The target was a coil-containing protein from Caudoviricetes, the tailed phages; the sequence used may be only one domain of it.

Target sequence: MSKWFATISCGNGMTKWELIEEPDYDSAEKWAREDCIDFASSYGYYQDLDHFGDYDQLYREDSWCDGEEDYMDIAELDYFVVEYDPEEHDGYL

Starting antibody Fv, with heavy (HC) and light (LC) variable domains: VH: EVQLVESGGGLVQPGGSLRLSCVASGFTFSRNSMNWVRQAPGKGLEWLSYILPDGDTTYYADSVKGRFTISRDNAKNSMYLQMNSLRAEDTAVYYCVRRGSYVYLYGDVYLDDSWGQGTLVTVSS VL: DIVMTQSPLSLPVTPGEPASISCRSSQSLTIGSDSFLDWYLQKPGQSPQLLIYLASNRASGVPDRFSGSGSGTDFTLKISRVEAEDVGVYYCMQPRRGRTFGQGTRLEIK

Predicted starting complex, target first:
């Protein structure tokens, strides 16, 4: 198991950081992607596979538009991981 | 609602040991760093120790290094401080502290922290 | 450890007047655009409460008369108009590597 520092962002200015343990980069990146989807969902975003096949985009109905019909807002998943470095990363944890 | 409840404080003789506990609720404990801070009577604050979510990455102030051990049990939402070789200067109120993760939202950054009520440890002959 | 030095250590102020507290670190607290410097207030008989995080961001419920500034190794907390409820001890704290407090600044109404 290695330690990774994940930056979890939803392309519209929502960002958080996580310390994770995964055996390799691919596992760590998969974890970060799944957590990014979950992070976005807490703000109302969801996958809409019926509209398209791009797994890196999420949708939210935005009722601000004229008050009656929900407007689709789009967020793009933006996540990455690096090896954990206490000197650079501990301030975020 | 975040709650942090310390326990295990009391009177102990120099050279003795105590174990402090902190039970947490109202947040995802397993994703948050947890901390012990103390304040001797009439003195300033001292950040003693923290433990990151992995349960392995720890920090200790020089004043307690080698004598105190921080640990956590994520399944029980609990953090502990094992205090050995206690000295009179360890007399203090000990606080359990959660520092939340930074969250950036639309150019603004948010952080919550939470402090327990503290538990008194008195080291006296 | 990163050493945090506050000045002044005692700050008597007249109500309605501004106040300023300085905090200096032995190492830079800035990574990129983020300066890892927090301010806490401990009112008499209470647990410490967070006032400012990342040098300049007010914590929830903190009045806008409190402001923080600085980067690198030099930081300042300002209170534009001191009120009676602001009495207590102010601490700067760095969470960049380890976590260490300054010595505290006791603010009192004179």
């Amino acid at each position: 198991m290695s330690k990774w520092f994940a930056t979890i962002s939803c392309g519209n200015g929502m960002t958080k950081w996580e310390l994770i343990e995964e055996p390799d980069y691919d596992s760590a990146e998969k974890w970060a992607r799944e957590d990014c989807i979950d992070f976005a969902s807490s703000y109302g975003y969801y996958q809409d596979l019926d509209h398209f096949g791009d797994y890196d985009q999420l949708y939210r109905e935005d009722s601000w538009c004229d008050g009656e019909e929900d407007y689709m807002d789009i967020a793009e998943l933006d996540y990455f991981v690096v090896e954990y470095d206490p000197e650079e990363h501990d301030g975020y944890l | 609602e975040v709650q942090l409840v310390e326990s295990g404080g009391g009177l102990v003789q120099p050279g003795g040991s105590l174990r402090l506990s902190c039970v947490a609720s109202g947040f995802t404990f397993s994703r948050n760093s947890m901390n012990w801070v103390r304040q001797a009577p009439g003195k300033g604050l001292e950040w003693l120790s923290y433990i990151l979510p992995d349960g392995d990455t720890t920090y200790y102030a020089d004043s307690v290094k080698g004598r105190f051990t921080i640990s956590r049990d994520n399944a029980k939402n609990s953090m502990y401080l094992q205090m050995n070789s206690l000295r009179a200067e360890d007399t203090a109120v000990y606080y359990c502290v959660r520092r939340g993760s930074y969250v950036y939202l639309y150019g603004d950054v948010y952080l919550d922290d939470s402090w327990g009520q503290g538990t008194l440890v008195t080291v006296s002959s | 450890d990163i050493v945090m030095t506050q000045s002044p250590l005692s700050l008597p102020v007249t109500p309605g007047e501004p106040a300023s507290i300085s905090c200096r670190s032995s190492q830079s607290l800035t990574i990129g655009s983020d300066s890892f410097l927090d301010w806490y207030l401990q009112k008499p008989g209470q647990s410490p409460q967070l006032l400012i995080y990342l040098a300049s961001n007010r914590a929830s419920g903190v009045p806008d008369r409190f402001s923080g500034s600085g980067s690198g190794t030099d930081f300042t907390l300002k209170i534009s108009r001191v009120e009676a409820e602001d009495v207590g001890v102010y601490y700067c704290m760095q969470p960049r590597r380890g976590r260490t407090f300054g010595q505290g600044t006791r603010l009192e109404i004179k």

Numbering is sequential along each chain rather than by an antibody scheme, and residues without HC or LC belong to the target. The site spanned strand residues K3 and M14 to E21, a helical face bearing D35, F39 and Y43, and the acidic C-terminal stretch from Y84 to L93. All structures and binding effects were computed and would need experimental confirmation. A script chose the mutations, applying each set to the parent sequence, the best design at that point.

Trial 1 introduced HC T to V at position 57, HC Y to F at position 104 and LC F to Y at position 36, which greatly weakened predicted binding. No reliable pose emerged. Valine lacked the hydroxyl HC T57 could offer K3, while the aromatic swaps altered rings that had rested on W17 and on G91 and Y92. The starting design remained the parent sequence.

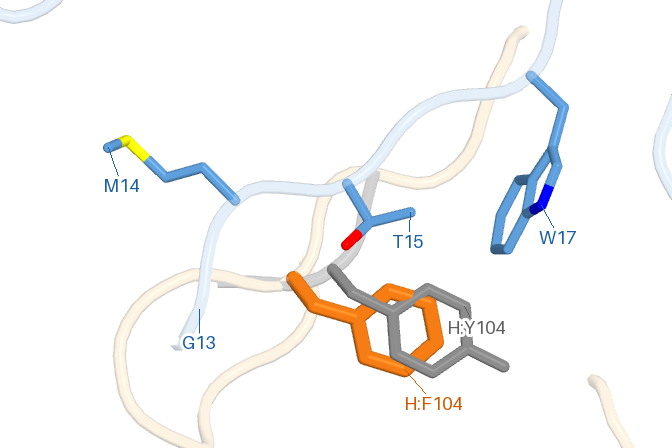
HC Y to F at position 104 near G13, M14, T15 and W17, with the old side chain gray, the new orange and target residues blue. The close-ups each come from a single predicted structure, whose polar contacts are dashed; the text follows the consensus of the predictions, so the two can differ.

Carrying HC T to P at position 57, HC Y to L at position 104 and LC F to I at position 36, the trial 2 binder was predicted to bind about as well as the parent sequence. HC P57 lost the hydrogen bond to K3, and HC L104 left T15 and W17, but LC I36 still packed against G91 and Y92. New contacts, including HC D56's backbone with K3 and HC Y50 with D90, may have compensated. The mutations were not kept.

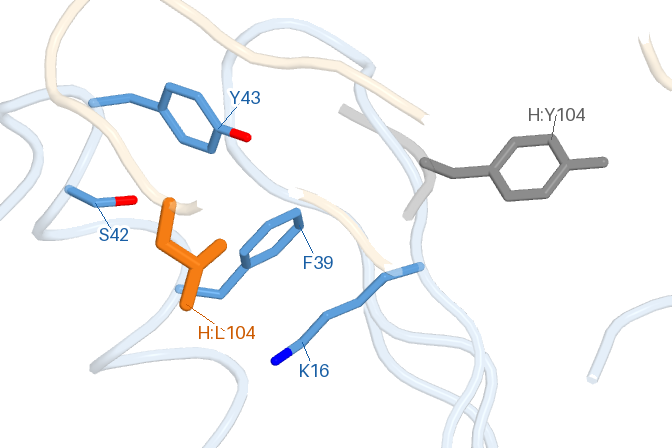
HC Y to L at position 104 near K16, F39, S42 and Y43, with the old binder overlaid on the new pose.

The trial 3 variant, with HC L to Y at position 52, LC D to L at position 34 and LC F to H at position 36, had far worse predicted binding and was dropped. Its placement was uncertain. Leucine could not reproduce the hydrogen bond from LC D34 to Y92, and the other mutations put polar groups where hydrocarbon had met L19, G91 and Y92.

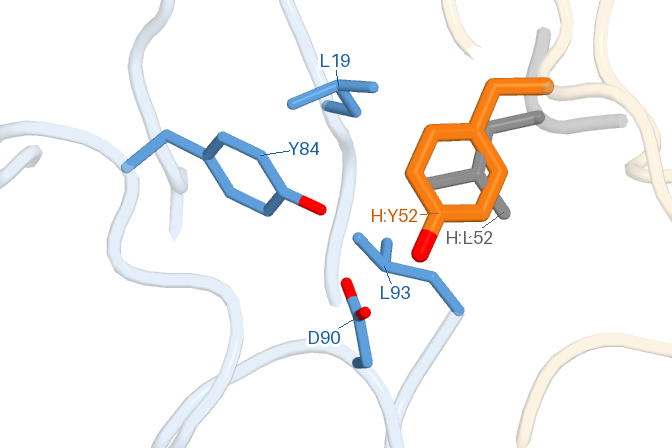
HC L to Y at position 52, overlaid on the earlier pose, near L19, Y84, D90 and L93.

In trial 4, LC F to L at position 36 with LC R to Y at position 99 likely lost heavily to the parent sequence on binding. No dependable complex was modelled. Since isoleucine had been tolerated at LC 36 in trial 2, suspicion fell partly on removing LC R99, which had hydrogen-bonded to the L93 backbone.

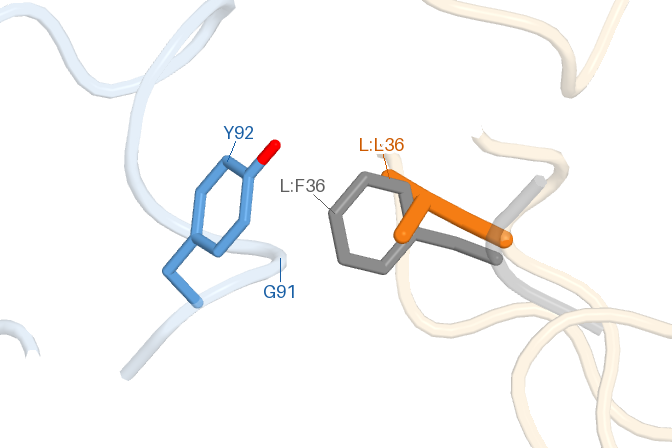
LC F to L at position 36, overlaid on the earlier pose, near G91 and Y92.

With HC T to L at position 57, LC D to G at position 34 and LC R to K at position 97, the trial 5 variant was predicted to engage the target far less strongly and was discarded. It found no convincing pose. Side chains that had hydrogen-bonded to K3 and Y92 were gone, and lysine may not have bridged E87 and D90 as arginine's broader charged group had.

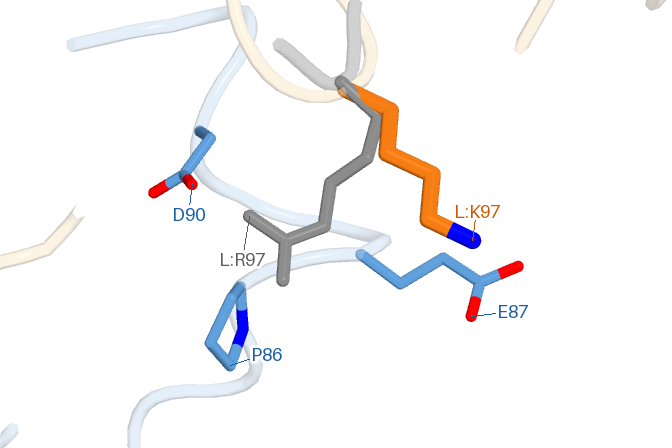
LC R to K at position 97 near P86, E87 and D90.

Trial 6 introduced HC L to F at position 52 and HC Y to L at position 102, which strengthened predicted binding. HC F52 kept the L19 contact and also reached D90 and L93, while HC L102 still packed against W17 and Y92. HC T57 gained contact with L19. The larger ring plausibly filled space between the strand and the C-terminal stretch, though neither mutation was tested alone. This became the parent sequence.

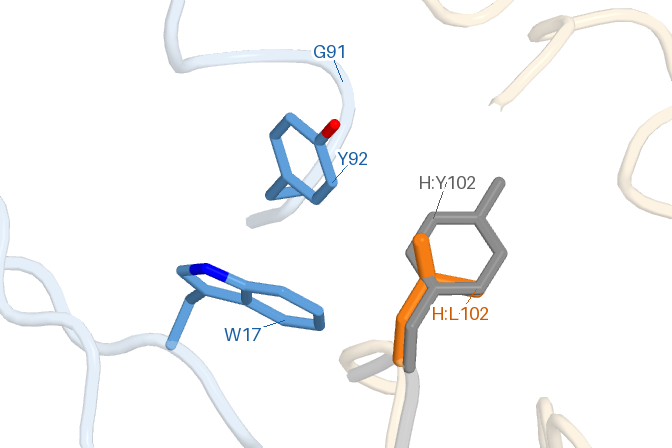
HC Y to L at position 102 near W17, G91 and Y92.

Carrying HC S to Y at position 33, HC D to E at position 54 and HC Y to M at position 104, the trial 7 binder was expected to bind far worse and was set aside. Its pose was unresolved. Tyrosine may have crowded L93, which HC S33 had only grazed. The other mutations lengthened an acid lying between K3 and like-charged E21, and removed a ring from W17.

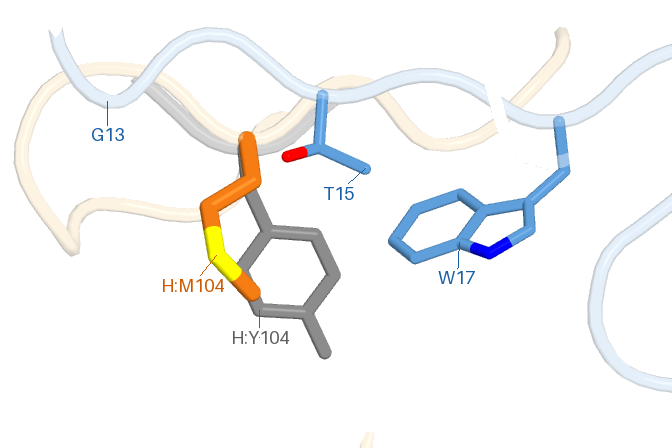
HC Y to M at position 104 near G13, T15 and W17.

The trial 8 variant, with HC S to G at position 101, HC Y to F at position 106 and LC I to V at position 31, had better predicted binding and became the parent sequence. HC F106 preserved the packing on N12 and M14 and the backbone bond to G13, so the hydroxyl appeared dispensable. HC G101 and LC V31 only brushed the target, the latter loosening its contact with E88. These contacts did not explain the gain.

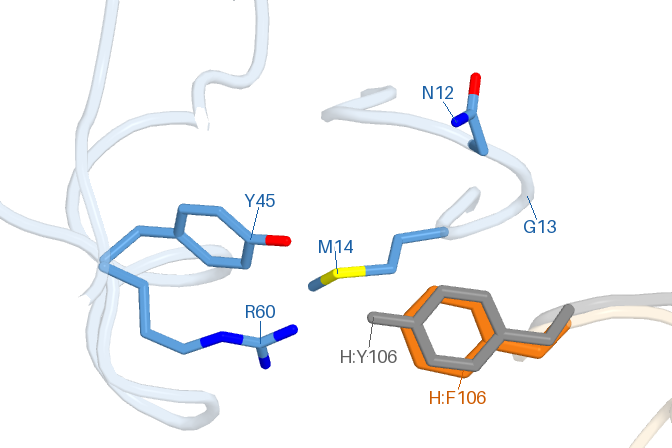
HC Y to F at position 106 near N12, G13, M14, Y45 and R60.

In trial 9, HC Y to F at position 50, HC F to N at position 52 and LC F to R at position 36 likely lost to the parent sequence on binding by a wide margin. No pose could be trusted. HC 50 lost the hydroxyl that had bonded to D90, and polar or charged groups replaced the rings lying against L19 and L93 and against G91 and Y92.

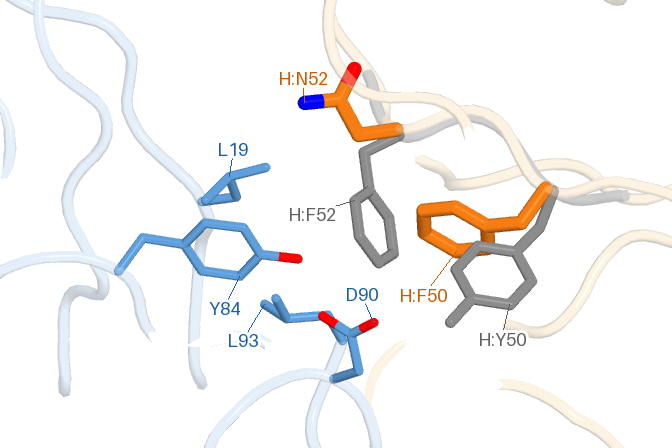
HC F to N at position 52 and HC Y to F at position 50, overlaid on the earlier pose, near L19, Y84, D90 and L93.

With HC R to K at position 31, HC F to N at position 106 and LC R to K at position 97, the trial 10 variant was predicted to engage the target much less strongly and was not kept. The binder shifted. HC K31 retained the salt bridge to D35 but not E18, LC K97 retained E87 but not D90, and HC N106 made no lasting contact. Charge alone seemed insufficient to replace these arginines.

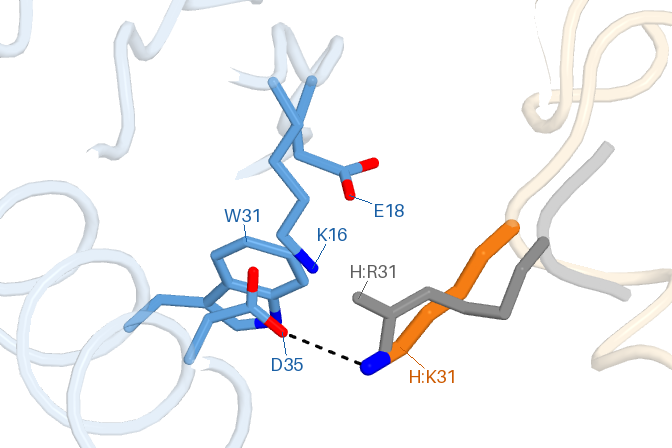
HC R to K at position 31 near K16, E18, W31 and D35.

Trial 11 introduced HC F to V at position 52 and HC L to A at position 105, which sharply weakened predicted binding, so the parent sequence stood. The model gave no credible pose. Both side chains shrank, presumably leaving gaps beside L19 and L93 and beside M14 and Y43.

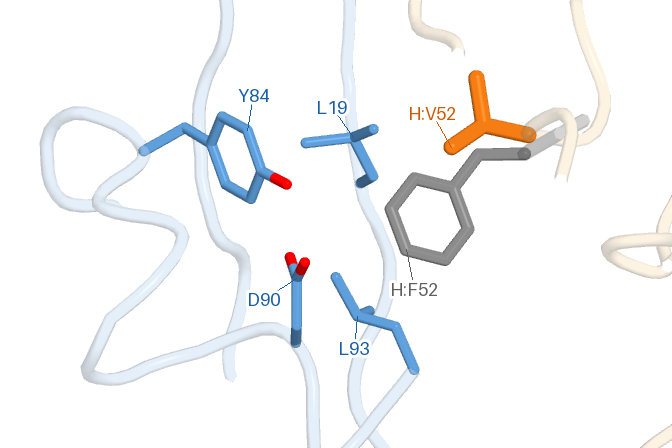
HC F to V at position 52, overlaid on the earlier pose, near L19, Y84, D90 and L93.

Carrying HC Y to V at position 104, HC D to V at position 113 and LC D to N at position 34, the trial 12 binder was predicted to bind better and became the parent sequence. HC V104 kept its backbone bond to T15 and packed on both T15 and W17, while HC G107 gained a backbone bond to G13. Valine's preference for strand conformations may have helped this pairing. LC N34 still hydrogen-bonded to Y92 without bringing negative charge to an acidic target. HC 113 had no steady contact before or after, and individual contributions were not separated.

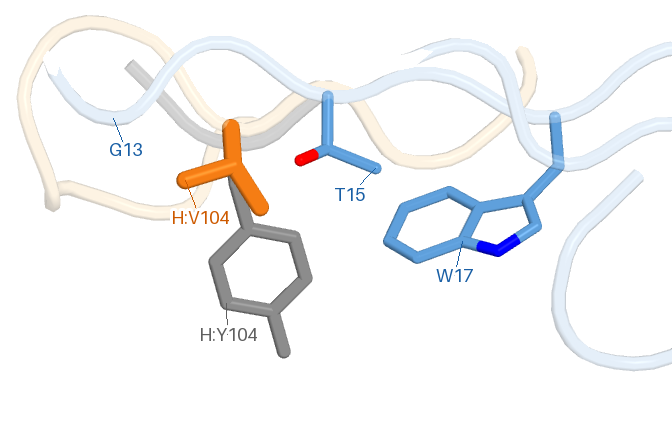
HC Y to V at position 104 near G13, T15 and W17.

The trial 13 variant, with HC D to G at position 56, LC V to I at position 31 and LC F to R at position 36, had far worse predicted binding and was dropped. No clear binding mode was found. Glycine removed a salt bridge to K3, and arginine again replaced the nonpolar contact with G91 and Y92. LC I31, present in earlier parent sequences, was a less likely cause.

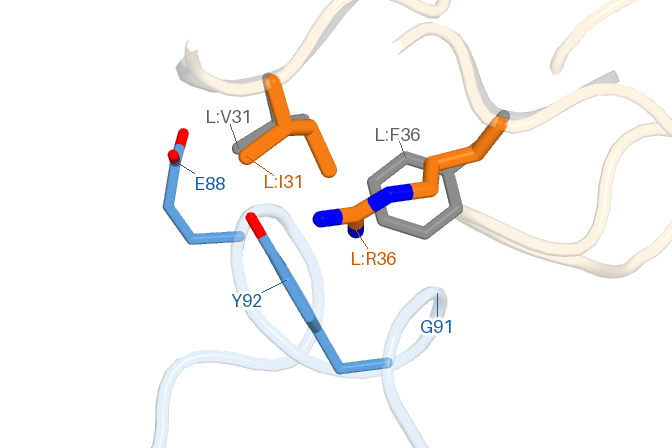
LC F to R at position 36 and LC V to I at position 31, overlaid on the earlier pose, near E88, G91 and Y92.

In trial 14, HC V to L at position 104 with LC V to L at position 31 likely lost to the parent sequence on binding. HC L104 held T15 but lost W17, and the bond from HC G107 to G13 disappeared, suggesting a poorer fit along the strand. LC L31 packed on E88, while LC R96 lost its hydrogen bond to the E87 backbone.

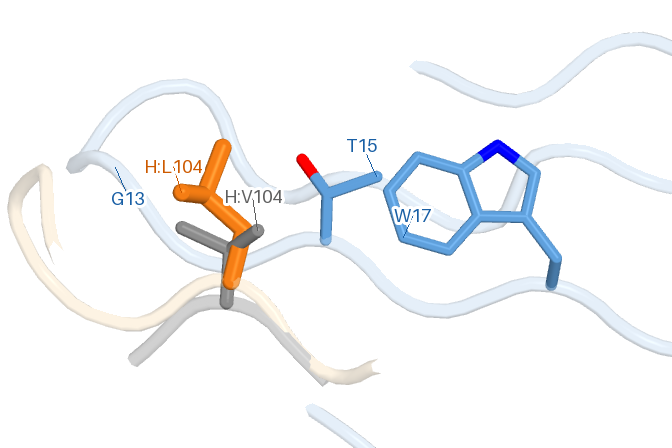
HC V to L at position 104 near G13, T15 and W17.

With HC F to M at position 52, HC D to N at position 56 and HC T to S at position 57, the trial 15 variant was predicted to engage the target far less strongly and was discarded. The binder moved, leaving HC M52 just grazing I37 and the other mutated residues without stable contacts. Together, these modest substitutions apparently released the hold on K3, L19 and Y84.

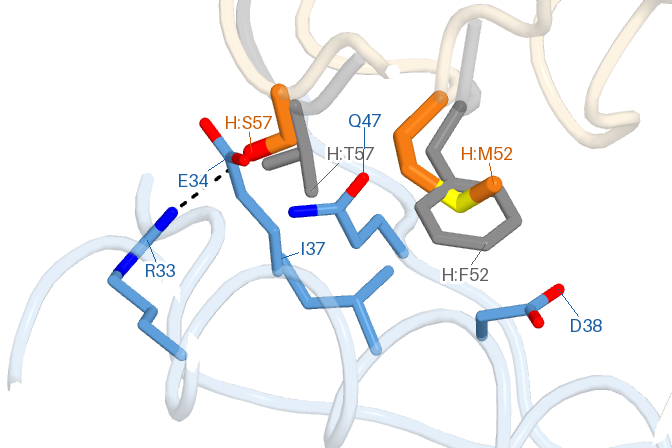
HC F to M at position 52 and HC T to S at position 57 near R33, E34, I37, D38 and Q47, with the old binder overlaid on the new pose.

The best design came from trial 12 and combined the mutations of trials 6, 8 and 12. It had a confidently modelled interface and far better predicted binding than the start.

Final sequence: VH: EVQLVESGGGLVQPGGSLRLSCVASGFTFSRNSMNWVRQAPGKGLEWLSYIFPDGDTTYYADSVKGRFTISRDNAKNSMYLQMNSLRAEDTAVYYCVRRGGLVVLFGDVYLDVSWGQGTLVTVSS VL: DIVMTQSPLSLPVTPGEPASISCRSSQSLTVGSNSFLDWYLQKPGQSPQLLIYLASNRASGVPDRFSGSGSGTDFTLKISRVEAEDVGVYYCMQPRRGRTFGQGTRLEIK

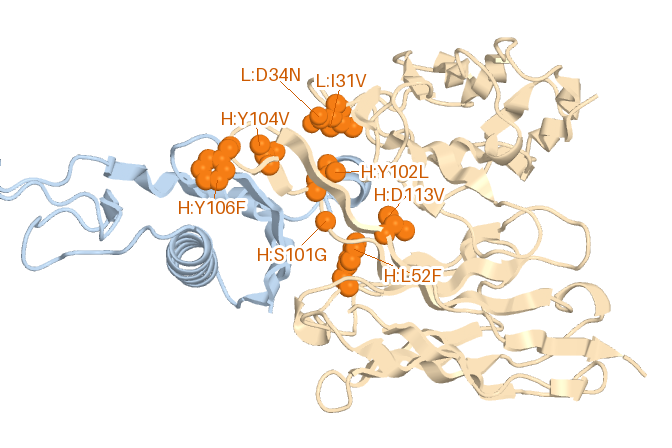
The final complex, with the target pale blue, the binder pale orange and side chains differing from the start as orange spheres.

The predictions favored a hydrophobic HC CDR3 that paired its backbone with G13 and T15. Leucine at HC 102 and valine at HC 104 covered W17, HC V103 and HC L105 met the helical face at F39 and Y43, and HC F106 lay against N12 and M14. They also favored phenylalanine at HC 52 against L19 and L93, and a nonpolar side chain at LC 36 against G91 and Y92.

The preferred polar partners were HC Y50 for D90, HC D56 and HC T57 for K3, and LC N34 for Y92. Arginines at HC 31, LC 96 and LC 97 met the target's acids, and LC R99 held the L93 backbone. The predictions argued against lysine at HC 31 or LC 97, small or polar residues at HC 52, arginine at LC 36, and loss of the hydrogen bond at LC 34, though each was tested only alongside other mutations.